# Substitutions in a nanobody modelled against a halobacterial blue copper domain

The binder, a nanobody, covers a surface made mostly of loops, with a short helical stretch at one side, on a blue (type 1) copper domain-containing protein from Halobacteria. All structures and outcomes here are computed predictions, and none has been checked by experiment.

Target sequence: MKGAAGFDGSVADETDAKSPTVKVGAQSEKGPYAFDPAVIRVSTGTEVTWQWTGKGSVHNVVAKGGAFSSGDPVSDASATYSHTFEESGTYLYYCDPHRSLGMKGAVVVEK

Starting nanobody: QVQLQESGGGLVQAGGSLRLSCAASGNISSIYEIGWYRQAPGKEREFVAAITIYDSTYYADSVKGRFTISRDNAKNTVYLQMNSLKPEDTAVYYCASIGNGYWGQGTQVTVSS

This is the structural model for those sequences.
């Protein structure tokens, strides 16, 4: 997670959460080009929901290796995307338009 | 503070081309992404294209292949080359410093059939 916009080195522990959320387009020092929290930890079977702030032109959520994708980038503040994590592992993901600005995150899935 | 000034709008026949310019001044170091939005009468403002300081570009599906965004750092100017224009491209086009929310005044583009 080095270079991730808005990342402070901590992992948000959401293993007890039923429906954890991640903001898309959260504020960073370069502007609204962050996922917040940048790194979350969840249990297997958890549905994570990404919620757009509506800031920062367009964003999407795309997993390295293709495990999940929200599709074409969108800008609407009402946009959401959800994915259920069935298998343990660490899933890195990016916003394609803003990858070079450090807009990336991780979901750590534990049994 | 960032000031953005658009230019290059006008009337053009369908199939024609225009190039819009967006000149930036003020606190240039605060700009990480400049984009173009457009608003037709009675419609919401919509995203058209954007470019980051690292030259990453993105386009709305409706303009992909027809529009090209670019920038000239020496002039602090971002361009939108609009080719194969259609009547549905008719709108006021706004330049924005997206990360900090500054907007230009807009330039009218009218595409006649």
């Amino acid at each position: 997670m080095k270079g991730a916009a808005g990342f402070d080195g901590s992992v948000a522990d959401e293993t007890d959460a039923k429906s954890p959320t991640v903001k898309v387009g959260a504020q960073s020092e370069k502007g609204p080009y962050a996922f917040d929290p940048a790194v979350i930890r969840v249990s297997t079977g958890t549905e994570v929901t990404w919620q757009w702030t509506g800031k920062g032109s367009v964003h999407n959520v795309v997993a390295k290796g293709g495990a999940f994708s929200s599709g074409d980038p969108v800008s609407d503040a009402s946009a959401t995307y959800s994915h259920t994590f069935e298998e343990s592992g660490t899933y890195l993901y990016y916003c394609d338009p803003h990858r070079s600005l450090g807009m990336k995150g991780a979901v750590v899935v534990e049994k | 503070q960032v000031q953005l000034q658009e230019s290059g709008g006008g009337l053009v026949q369908a199939g024609g081309s225009l190039r819009l310019s967006c000149a930036a001044s003020g606190n240039i170091s605060s700009i990480y992404e400049i984009g173009w939005y457009r608003q037709a009468p009675g419609k919401e403002r919509e995203f058209v294209a954007a470019i980051t300081i690292y030259d990453s570009t993105y386009y709305a599906d409706s303009v992909k292949g027809r529009f090209t965004i670019s920038r000239d750092n020496a002039k602090n100017t971002v361009y939108l080359q609009m080719n194969s224009l259609k009547p549905e491209d008719t709108a006021v086009y706004y330049c924005a410093s997206i990360g900090n929310g500054y907007w230009g005044q807009g330039t009218q583009v009218t595409v006649s059939s």

Numbering is sequential along each chain and follows no antibody scheme. Initially, binder E33 in CDR1 hydrogen-bonds to target Y33, S57 and H98, while framework F47 rests on target S57 and V58. CDR2 reaches the target's helical S100 and L101, and CDR3 lies beside its G56 and S57. Each mutant is compared with the parent, meaning the best design so far. Substitutions always refer to the binder.

1. Y32Q replaces a CDR1 ring that lies against target K30, and G99S alters a CDR3 glycine whose backbone hydrogen-bonds to target Y33. The mutant is predicted to bind far worse. It has no reliable pose from which to read contacts. Serine may restrict a backbone shape that glycine allows, but the two effects cannot be separated.

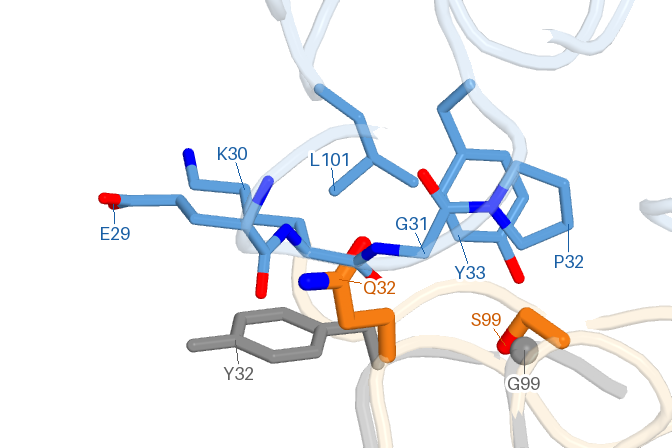
G99S and Y32Q overlaid on the parent's pose near target K30 and Y33, with old side chains gray, new ones orange and target residues blue. Only one of the repeated predictions is pictured each time, with dashes for its possible hydrogen bonds; a bond that most other predictions lack is treated as absent in the text.

2. Y32Q, at the contact with target K30, is now paired with Y58V in CDR2, where tyrosine covers target V58, P73 and P97. The modelled interaction gets much weaker, and the binder's placement becomes uncertain. Removing two aromatic rings together may sacrifice too much contact surface, though this does not show that either is indispensable.

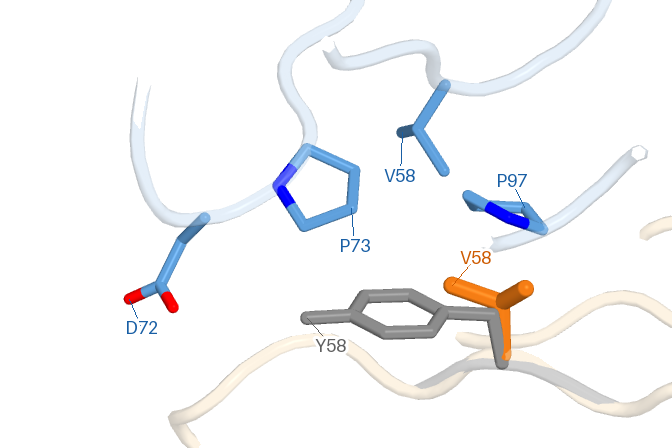
Y58V overlaid on the parent's pose beside target V58, P73 and P97.

3. Y32R changes the tyrosine against target K30, while S56T adds a methyl group to the CDR2 serine that hydrogen-bonds to target S100. The pair is predicted to be strongly deleterious. No dependable complex emerges. Arginine could be repelled by the lysine, or threonine could disturb the hydrogen bond.

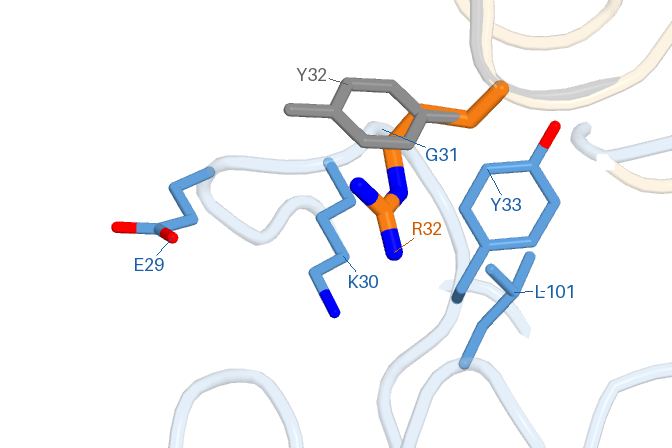
Y32R overlaid on the parent's pose near target E29, K30 and Y33.

4. Y32Q is combined with Y54G, altering the tyrosines that meet target K30 and the helical S100 and L101, respectively. These substitutions are predicted to weaken binding greatly, leaving the pose unresolved. Glycine offers no side chain to cover the helix and may also loosen CDR2.

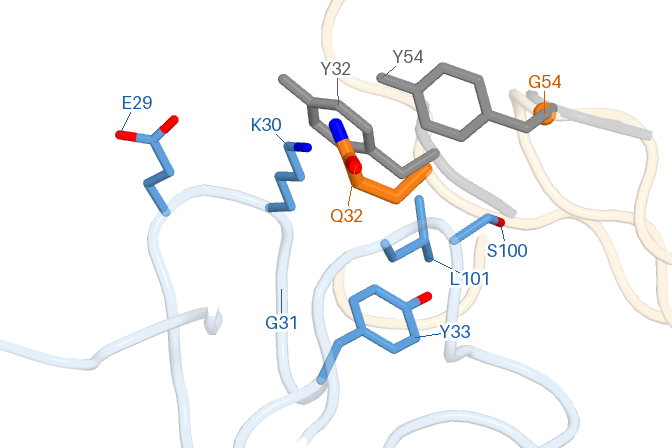
Y32Q and Y54G overlaid on the parent's pose near target K30, S100 and L101.

5. Y58V shortens the side chain over target V58, P73 and P97, and G101S changes a CDR3 position with no persistent target contact. This mutant is predicted to bind better and becomes the parent. The new valine still touches target V58, S101 makes no lasting contact, and binder Y32 now also reaches target L101. A compact nonpolar group appears sufficient at position 58, and the binder may settle differently, but neither substitution can be credited alone.

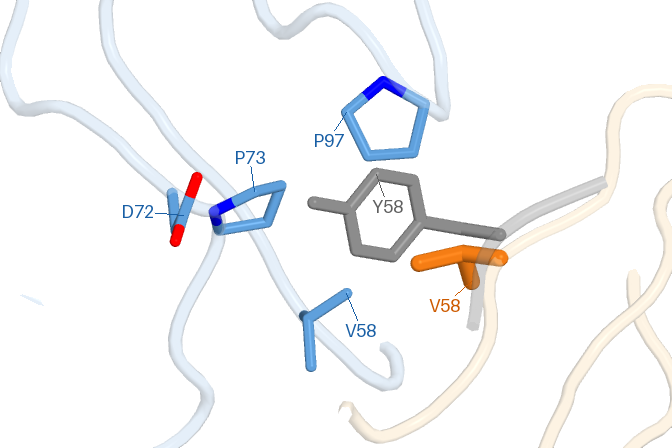
Y58V beside target V58, P73 and P97.

6. In CDR2, T52Y enlarges a residue that grazes target P97, H98 and L101, and S56T modifies one now only lightly touching target P97 and S100. Predicted binding is much weaker, with no trustworthy pose. A tyrosine may not fit where threonine already reaches the surface. S56T, also present in mutant 3, could contribute.

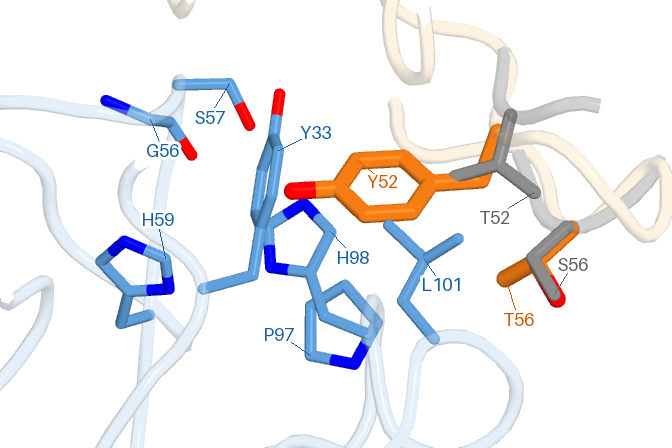
T52Y and S56T overlaid on the parent's pose near target P97, H98 and L101.

7. Y32N shortens the residue lying on target K30 and L101, and V58R introduces a charge where the binder's valine meets target V58. The combination is predicted to be highly deleterious, and the new contacts cannot be assigned. Arginine seems a poor match for the nonpolar patch, while asparagine may be too short to reach the lysine and leucine.

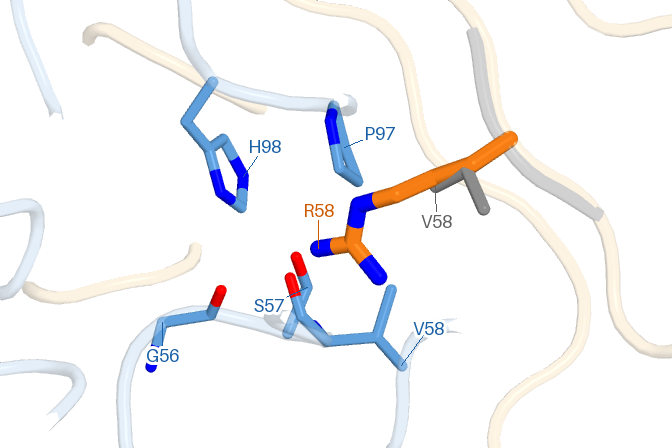
V58R overlaid on the parent's pose near target S57, V58 and P97.

8. Y32F removes the hydroxyl from the ring against target K30 and L101, and I98Y replaces the CDR3 isoleucine resting on target G56 and S57. The mutant is predicted to bind much worse and lacks a well-defined pose. A bulky ring at position 98 may crowd the target loop, although position 32 may also need a polar end.

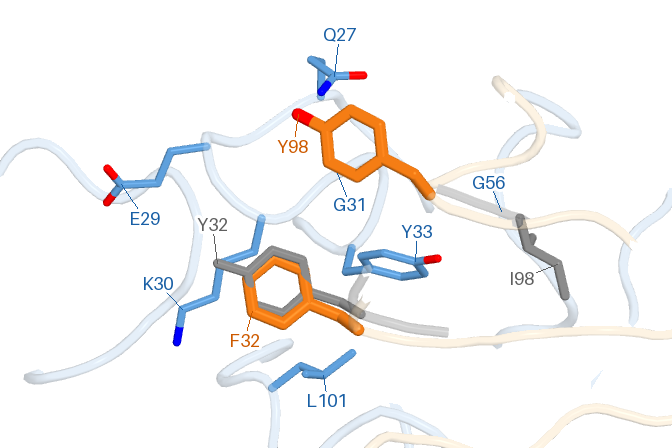
Y32F and I98Y near target K30, Y33, G56 and L101.

9. Y32Q and I98Q place glutamines at those same sites, where tyrosine contacts target K30 and L101 and isoleucine contacts target G56 and S57. The modelled interaction gets stronger, and both are carried into the new parent. Q32 retains the tyrosine's partners, Q98 merely brushes target P32 and Y33, and binder T52 now sits against target L101. Glutamine's methylene groups can plausibly cover nonpolar atoms while its amide stays exposed. Because Y32Q also appears in mutants 1, 2 and 4, its effect probably depends on the accompanying residues.

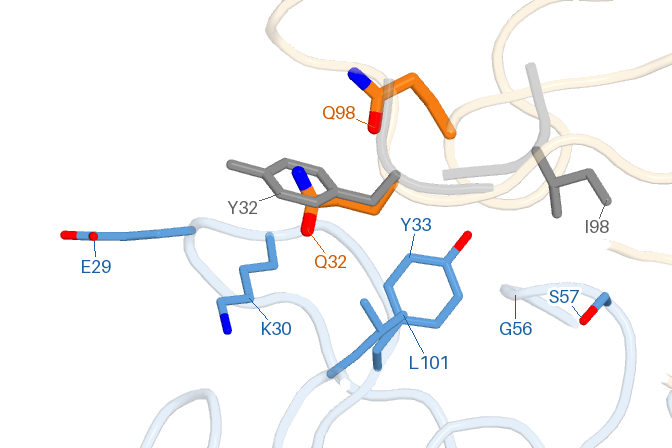
Y32Q and I98Q near target K30, Y33, G56, S57 and L101.

10. T52E puts an acid in place of the threonine on target L101, and G99A adds a methyl group where glycine skims target P32, Y33, K55 and G56. Together they are predicted to weaken binding sharply. The binder finds no convincing position. Burying a charge against leucine would be costly, and position 99 may have little room for a side chain.

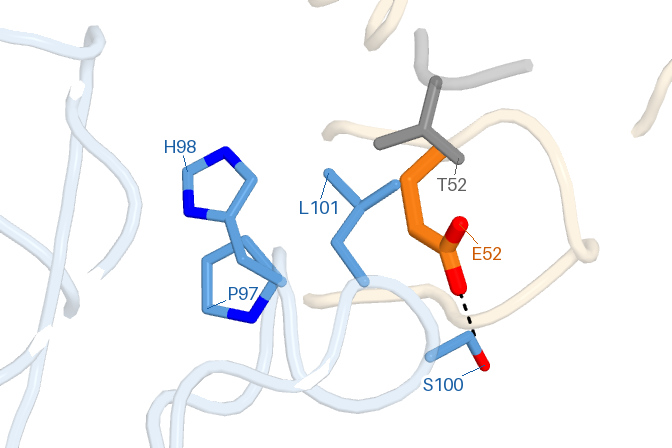
T52E near target P97, H98 and L101.

11. T52I makes the contact with target L101 more hydrophobic, while N100S shortens the CDR3 asparagine that hydrogen-bonds to the backbone of target G54. The predicted effect is strongly deleterious, and the pose is unreliable. Isoleucine suits leucine chemically but, like tyrosine and glutamate, may be too large here. Serine might also fall short of the target backbone.

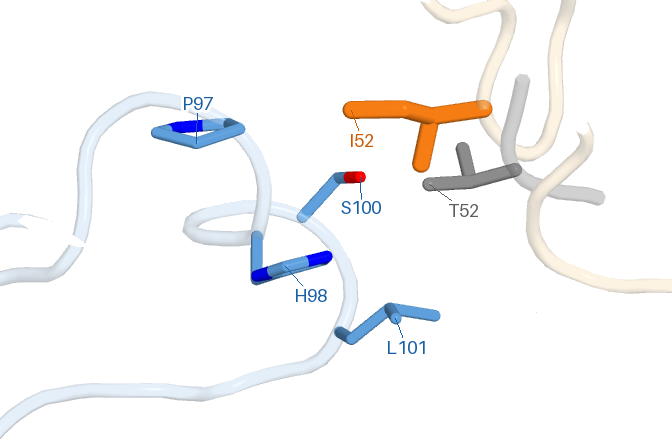
T52I near target P97, H98 and L101.

12. Y54N replaces the ring over target S100 and L101, and N100L replaces the amide bonded to the backbone of target G54. This mutant is predicted to bind worse. Binder N54 touches and hydrogen-bonds to target S100 but loses L101, while binder L100, whose side chain cannot hydrogen-bond, only grazes target G54. The new polar contact apparently fails to offset these losses.

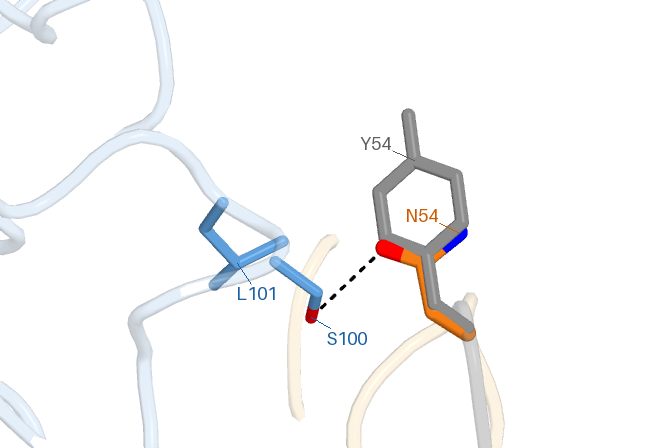
Y54N beside target S100 and L101.

13. E33Y removes the carboxylate that hydrogen-bonds to target Y33, S57 and H98, and G99Q enlarges the glycine lying lightly along target P32, Y33, K55 and G56. The modelled interaction becomes far weaker, with no credible pose. Tyrosine is unlikely to reproduce the acid's hydrogen-bond network, and glutamine may crowd the target loops.

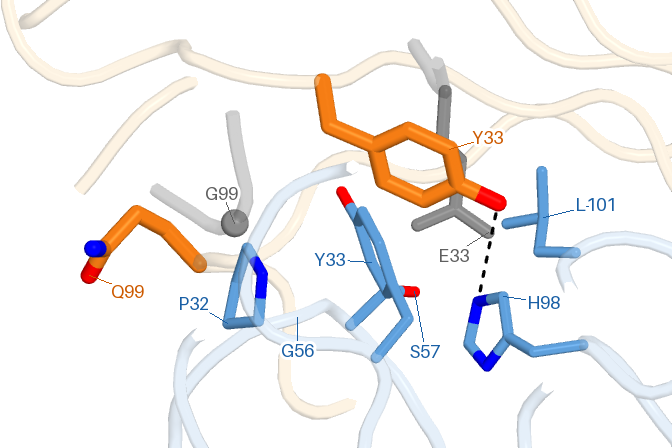
E33Y and G99Q near target P32, Y33, S57 and H98.

14. E33P alters the same glutamate between target Y33, S57 and H98, and S56D replaces the serine that hydrogen-bonds to target S100 in this parent. Binding is predicted to weaken greatly, and the interface cannot be resolved. Proline has no side-chain hydrogen-bonding group and may distort CDR1, while aspartate cannot donate a bond as serine can.

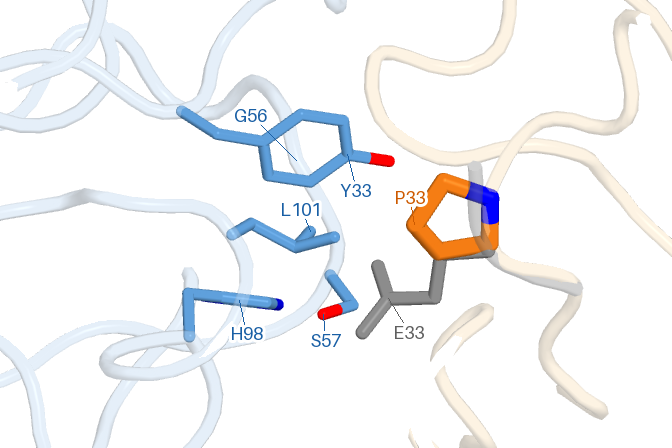
E33P overlaid on the parent's pose near target Y33, S57 and H98.

15. Y54R exchanges the ring on target S100 and L101 for a positive side chain, and G99Q again enlarges the glycine near target Y33 and G56. The mutant is predicted to bind far worse, with its placement in doubt. Arginine may cover the leucine poorly, and every mutant lacking G99 has shown a large predicted loss.

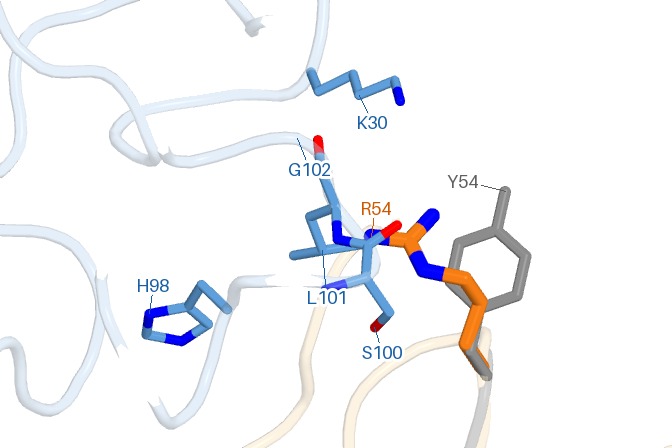
Y54R overlaid on the parent's pose near target K30, S100 and L101.

16. Q32D places a short acid where glutamine meets target K30 and L101, and Y54F removes the hydroxyl from the ring on target S100 and L101. The pair is predicted to be severely deleterious. No reliable pose supports a salt bridge to the lysine. Aspartate may suit the neighbouring leucine poorly, but the parent's contacts do not reveal whether the Y54 hydroxyl matters.

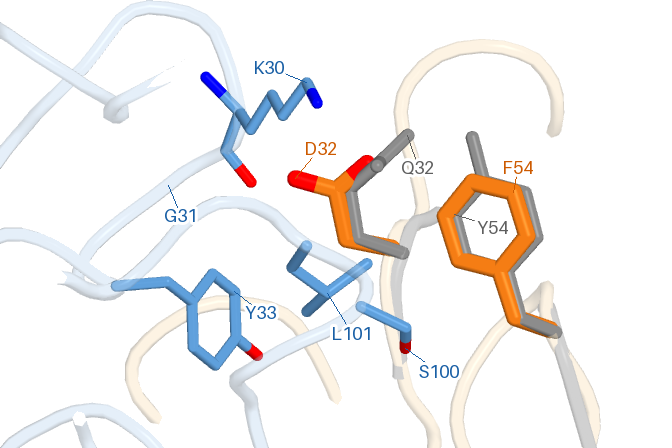
Q32D and Y54F near target K30, S100 and L101.

17. Y54K replaces the tyrosine on target S100 and L101, and V58T adds polarity to the valine that now touches target V58 and P97. The modelled interaction gets much weaker, and the binding geometry is uncertain. Both substitutions bring polar groups to nonpolar contacts, which may explain the loss.

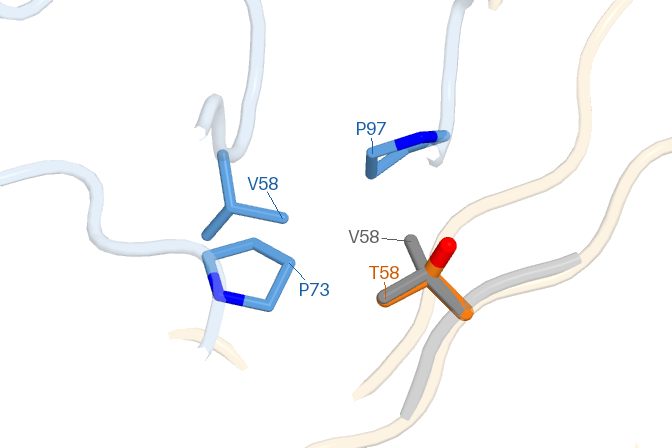
V58T overlaid on the parent's pose beside target V58, P73 and P97.

The best design overall is mutant 9, carrying Y32Q, Y58V, I98Q and G101S. It is predicted to bind far better than the starting nanobody, although confidence in its interface is only moderate.

Final nanobody: QVQLQESGGGLVQAGGSLRLSCAASGNISSIQEIGWYRQAPGKEREFVAAITIYDSTVYADSVKGRFTISRDNAKNTVYLQMNSLKPEDTAVYYCASQGNSYWGQGTQVTVSS

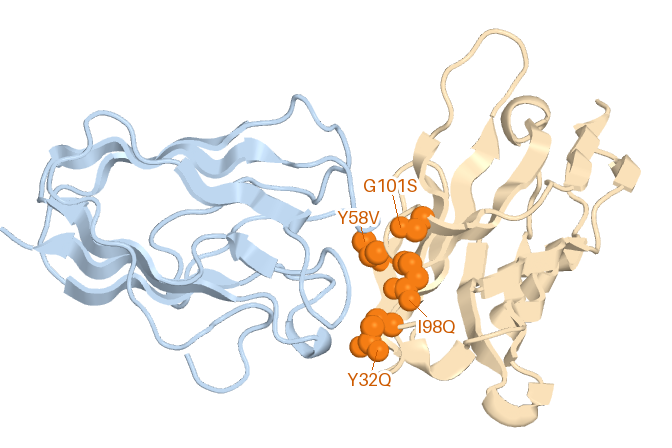
The final complex, with the target pale blue, the binder pale orange and side chains that differ from the start as orange spheres.

Since all substitutions come in pairs, preferences at single positions remain inferences. The predictions favor a polar core, with binder E33 hydrogen-bonding to target Y33, S57 and H98, supported by binder S56 at target S100 and binder N100 at the backbone of target G54. Around it, they favor covering target L101 with the binder's aromatic Y54, small T52 and uncharged Q32, the last also lying along target K30. Target V58 is well served by the binder's nonpolar F47 and V58. Glutamine at binder position 32 is favored only in the design that also has Q98, V58 and S101. Binder D61 remains near the like-charged target D72, a possible repulsion that no mutant addresses.

On the binder, the predictions argue against replacing E33, enlarging T52 or S56, adding a side chain at G99, or placing a ring at position 98. They also disfavor charges at positions 32, 52, 54 and 58, which face the target's nonpolar patches.